# Minibinder design against a Veillonella restriction modification specificity protein

The target is the restriction modification system DNA specificity protein from Veillonella, possibly a single domain of it.

Target sequence: MSKEKRRVPKLRFPGFTEDWEQRKLNDFGIATGGTSIESEFVDGGTYKVINIGSYSEESVYNDQGLRVNKTDKTKSRILNKYDLTMILNDKTASGNIIGRVLLIDQDNTYVYNQRTERIEVDTKDFLPMFLYHMLNAPEQRKYIVKASQGNTQIYVNWSTISNIDYMIPQLLLEQEKIANLFSLINKDITLHQ

Starting binder: DDDVNKLKVNLKIKKVDDNITVSVKITSPDGISAKAIISDPDISDEELVVQVLKKVIEKFGKKSGKKPNKKELLQQILYTLDFDALFEPDDQ

All structures and binding effects here are computed, and only experiments could confirm them.

Round 1. The binder receives K71R and F87L in its second helix, where K71 touches target I189 and F87 has no stable partner. The pair is predicted to boost binding and becomes the incumbent. R71 hydrogen-bonds to the backbone of target I189 and reaches Q193, while L87 settles against target R7, P9 and M167. Either could explain the gain.

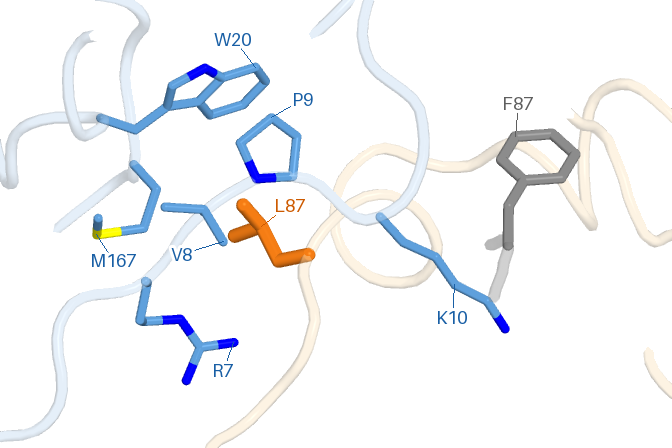
F87L near target R7, P9 and M167, with the old side chain gray, the new one orange and target residues blue. The close-ups each come from a single predicted structure, whose polar contacts are dashed; some don't hold up in repeat predictions, and the text doesn't count them.

Round 2. I13M, F83D and D90I alter a strand residue touching target L11, F13 and P14, a helix residue lying against target F130, M134, I178 and F182, and a free loop residue. The variant is predicted to bind more weakly. It docks differently, M13 loses target L11, and D83 only grazes target K5. A carboxylate probably suits F83's greasy patch poorly.

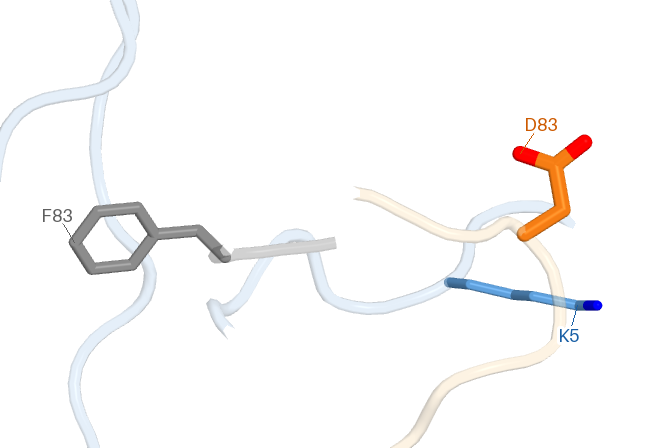
F83D near target K5, with the old binder overlaid on the new pose.

Round 3. D84K reverses a second-helix charge that sits close to the like-charged target E139 and hydrogen-bonds to target Q140. The model rates it less likely to bind. K84 merely brushes both, so losing the hydrogen bond may outweigh any relief from repulsion.

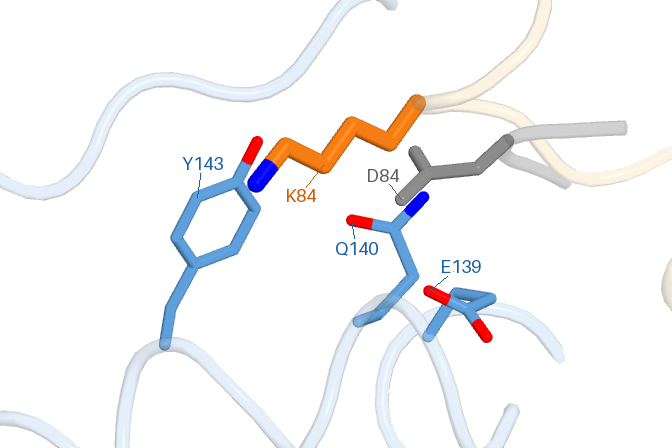
D84K beside target E139, Q140 and Y143.

Round 4. V49A and V50Y change first-helix valines that rest on target L181 and L184, respectively. Together they are predicted to diminish binding sharply. A49 keeps its partner, and Y50 adds target I185 and a hydrogen bond to D188, but binder D45 and K54 lose packing. Shrinking one side chain and enlarging its neighbor may unseat the helix.

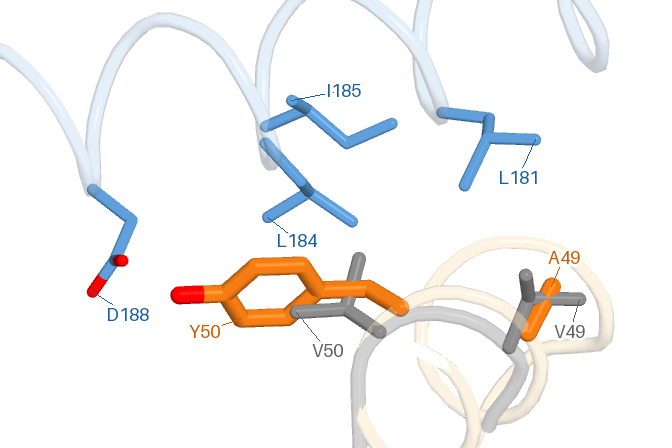
V49A and V50Y against target L181, L184, I185 and D188.

Round 5. L78R, Y79D and E88G come next. In the second helix, L78 contacts target F182 and I185 and Y79 contacts target P138; loop residue E88 skims target V8 and K10. This design is predicted to bind more tightly and is carried forward. R78 keeps leucine's partners, adds target I189, forms a salt bridge with E58 and hydrogen-bonds to N186. Its long stem and charged tip plausibly suit this mixed surface, though D79 (still on target P138) and G88 may contribute.

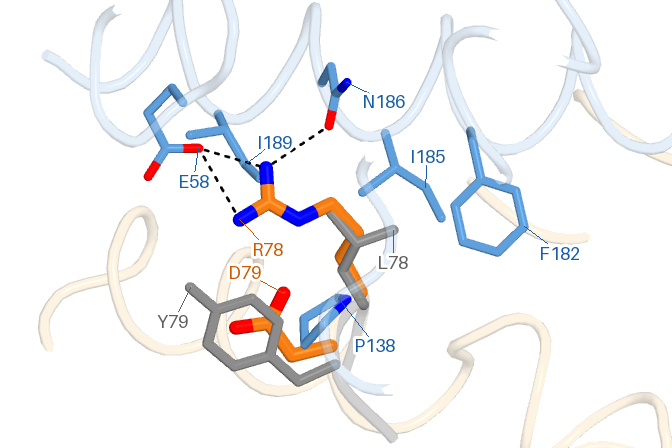
L78R and Y79D with target E58, P138, F182 and N186.

Round 6. F83Q replaces the ring on the target's F130/M134 patch, and L86V shortens a second-helix residue that touches target L11 and makes a backbone hydrogen bond with K10. The combination is predicted to be harmful. The binder moves, Q83 contacts only target W20, and V86 loses both interactions. As in round 2, a polar residue at 83 may leave the patch poorly covered.

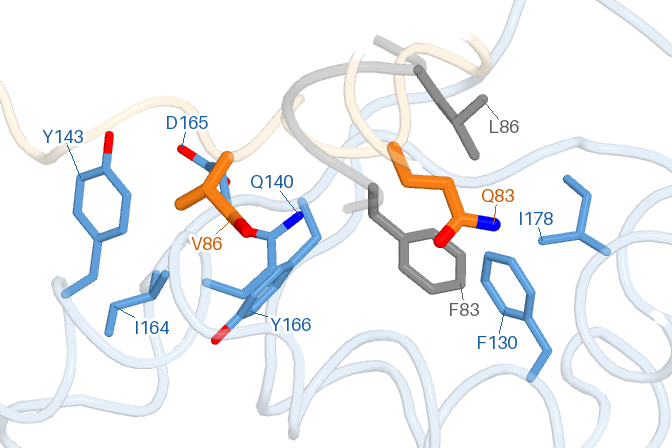
F83Q and L86V near target F130, Q140 and I178.

Round 7. L53R and L87I replace a first-helix leucine touching target I185 and a second-helix leucine touching target W20 and M167. The variant is far less likely to bind, by the model. No reliable complex emerges, so there are no contacts to interpret, but a charge against I185 could be costly.

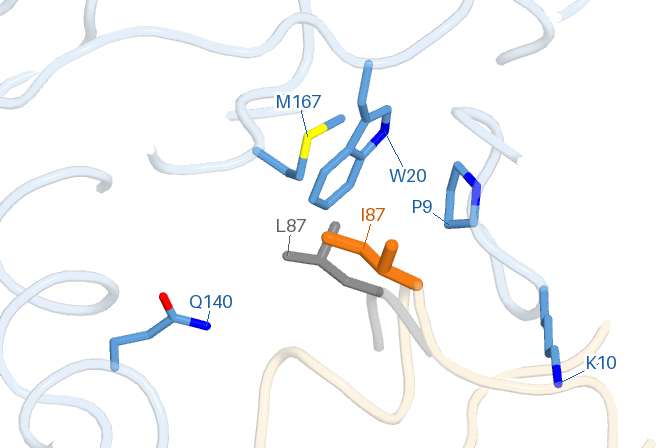
L87I near target P9, W20 and M167.

Round 8. L53K changes the same neighbor of target I185, while D84V removes the acid beside target E139. Binding is predicted to be much weaker. Again the model cannot place the binder with confidence. A positive charge at 53 is the shared suspect, although D84V may also hurt.

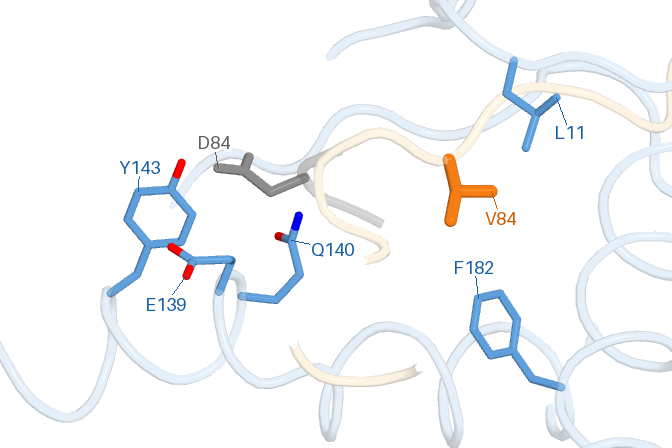
D84V near target E139, Q140 and Y143, with the variant overlaid on the earlier pose.

Round 9. E47D, L53F and L86Q alter residues that respectively graze target L184, contact I185, and engage K10 and L11. The set is predicted to be very harmful. In a displaced pose, F53 meets target I189 instead, Q86 loses the backbone bond, and binder K54 loses its salt bridge to target D188. Size may matter at 53 as well as polarity, though the mutation is not isolated.

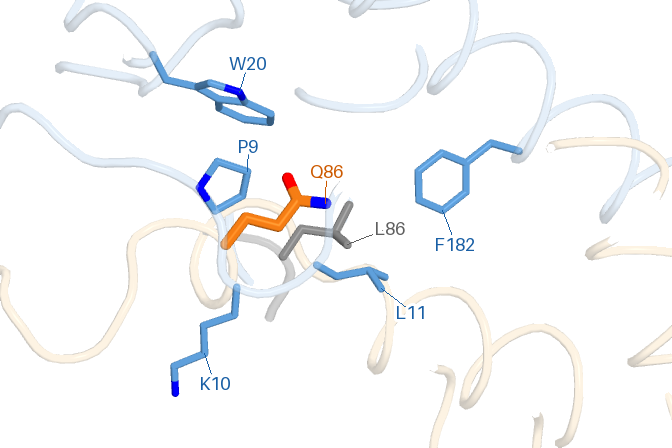
L86Q near target P9, K10 and L11.

Round 10. D79W puts a large ring where aspartate touches target P138. It is predicted to diminish binding. W79 keeps that contact and hydrogen-bonds to target E139, but binder R78 loses target I189. The added bulk may disturb its neighbor's fit.

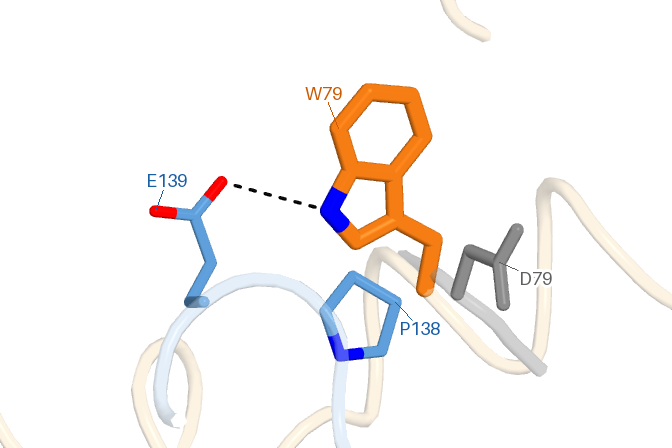
D79W beside target P138 and E139.

Round 11. R78Y replaces the arginine linking target E58, N186 and F182, and L86E replaces the leucine at target K10 and L11. The pair is predicted to be roughly harmless, and the incumbent stays. The binder resettles with Y78 on target A137, P138 and F182 and the E86 backbone bonded to target D165. Binder R71 forms salt bridges with target E57 and E58, perhaps compensating for R78.

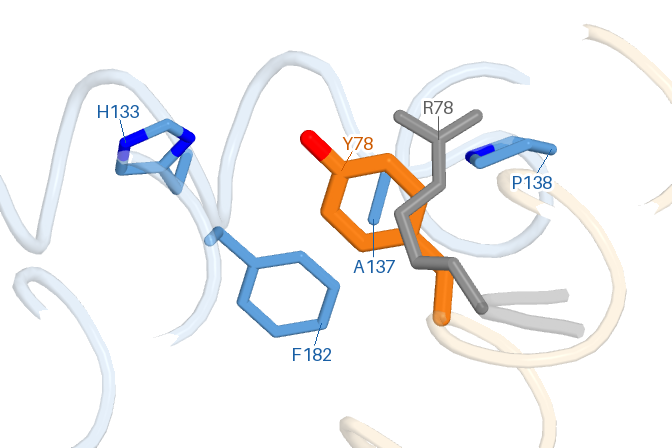
R78Y near target A137, P138 and F182, with the old binder overlaid on the new pose.

Round 12. L86V returns, now with P89F, which changes a loop proline that skims target K10. The model finds this design more likely to bind, and it becomes the incumbent. V86 gives up the backbone bond and target L11, and F89 finds no steady partner, so the contacts do not explain the gain.

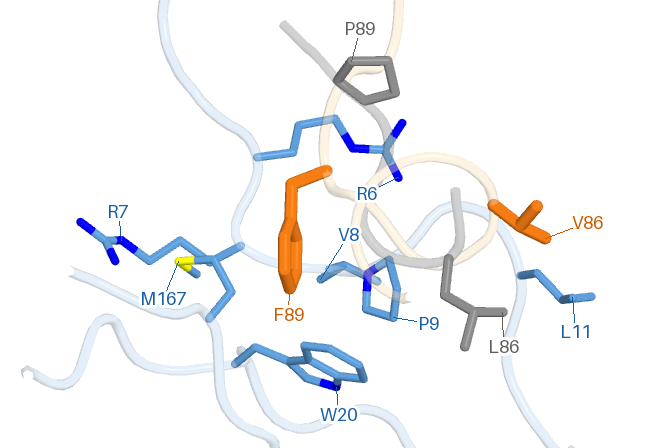
L86V and P89F near target V8, P9, L11 and W20.

Round 13. R71I and G88R change the arginine on target I189 and Q193 and a loop glycine with no partner. Predicted binding is about the same, so neither is kept. I71 retains both contacts and adds target H192, while R88 forms a salt bridge with target E139. Position 71 may mainly need to provide packing.

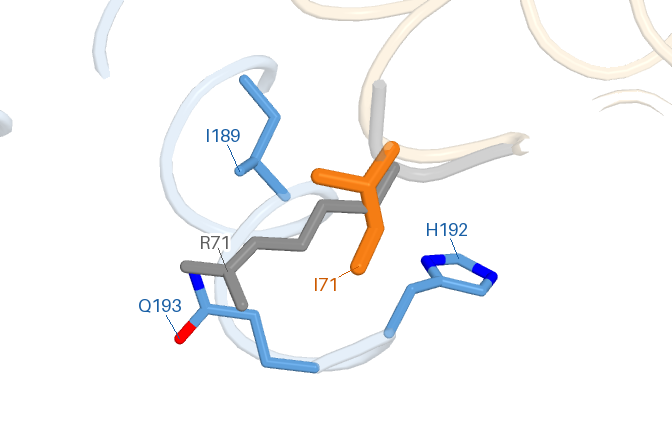
R71I against target I189, H192 and Q193.

Round 14. K12I changes a strand residue with no lasting target contact, and R78Y again replaces the arginine bonded to target E58 and N186. The variant is predicted to bind far more weakly. I12 remains unengaged, and Y78 keeps only target F182 and I185. Unlike in round 11, nothing appears to replace the lost polar bonds, though K12I could also affect the fold.

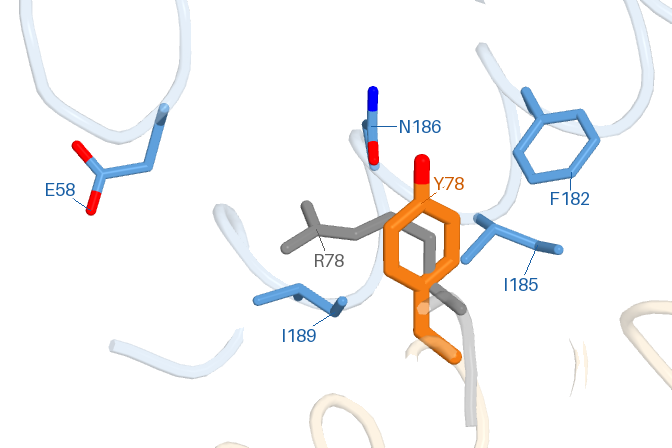
R78Y with target E58, F182, I185 and N186.

Round 15. E46Q, R71L and D79L are combined. First-helix E46 forms a salt bridge with target K177, hydrogen-bonds to N180 and lies against F13, L181 and L184; R71 touches target I189 and Q193, and D79 target P138. The trio is predicted to diminish binding greatly, and yields no dependable structure. Neutralizing E46 is a plausible but unproven cause.

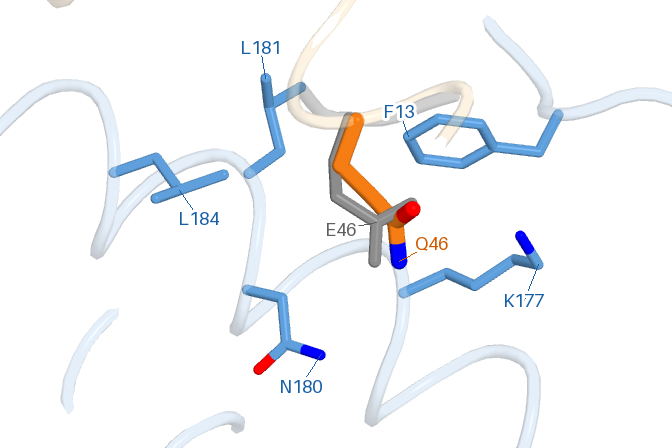
E46Q near target F13, K177 and N180.

Round 16. K70R, L74Y and D79P change second-helix residues that are respectively unengaged, against target D188 and I189, and against target P138. They are predicted to leave binding about unchanged and are not kept. As the binder shifts, R70 forms a salt bridge with target D188, Y74 hydrogen-bonds to it, and P79 meets target E139. Binder K54 loses its own bridge to D188, so gains and losses may cancel.

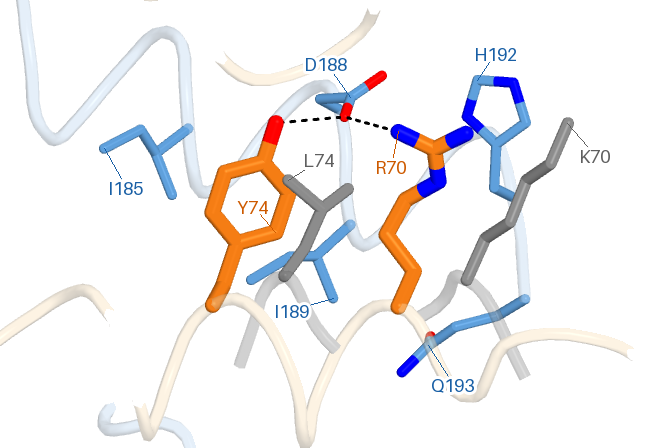
K70R and L74Y near target I185, D188 and H192.

Round 17. D82L replaces a second-helix aspartate that only brushes target E139 and Q140. This mutation is predicted to be very helpful and is kept. L82 nestles against target H133, A137 and F182, probably because leucine can bury itself where a carboxylate cannot. The binder also repositions: its F83 leaves target F130 for E139, and its V86 now covers target F130 and M134.

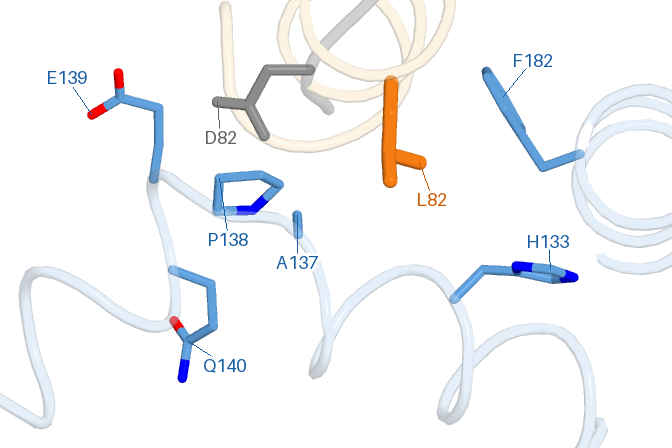
D82L among target H133, A137, E139 and F182.

The round 17 design is the overall best and is predicted to bind far more tightly than the start. It carries K71R, L78R, Y79D, D82L, L86V, F87L, E88G and P89F.

Final binder: DDDVNKLKVNLKIKKVDDNITVSVKITSPDGISAKAIISDPDISDEELVVQVLKKVIEKFGKKSGKKPNKRELLQQIRDTLLFDAVLGFDDQ

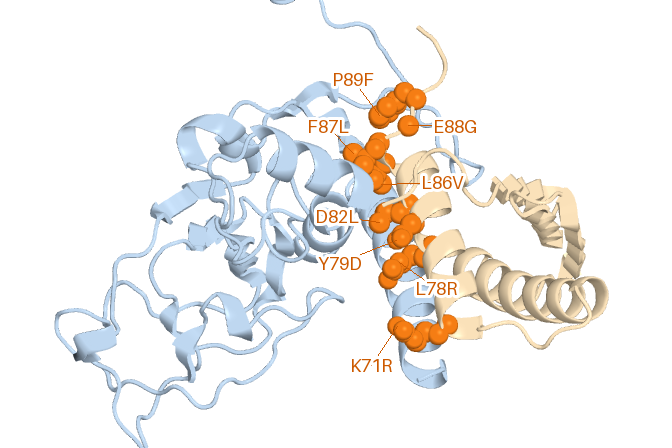
The final complex, with the target pale blue, the binder pale orange and side chains that differ from the start as orange spheres.

The predictions favor nonpolar cover for the target's hydrophobic surface. Binder V49, V50, L53 and L74 line target L181, L184, I185 and I189, while binder L81, L82 and V86 cover the region around target F182, F130 and M134. Leucine at 82 has the clearest support, since it was tested alone. Binder I13 meets target F13 and P14, and F89 ends up against target W20 and M167.

Around this surface, the model favors complementary charges: acids at binder 45 and 46 for target K177, lysine at 54 for target D188, and arginine at 78 for target E58 and N186. Position 71 appears to accept arginine or isoleucine.

The predictions argue against tryptophan at 79 and lysine at 84. With less certainty, because other mutations came along, they disfavor charge or bulk at 53, resizing the valines at 49 and 50, neutralizing E46, and polar residues at 83 while it covers the hydrophobic patch.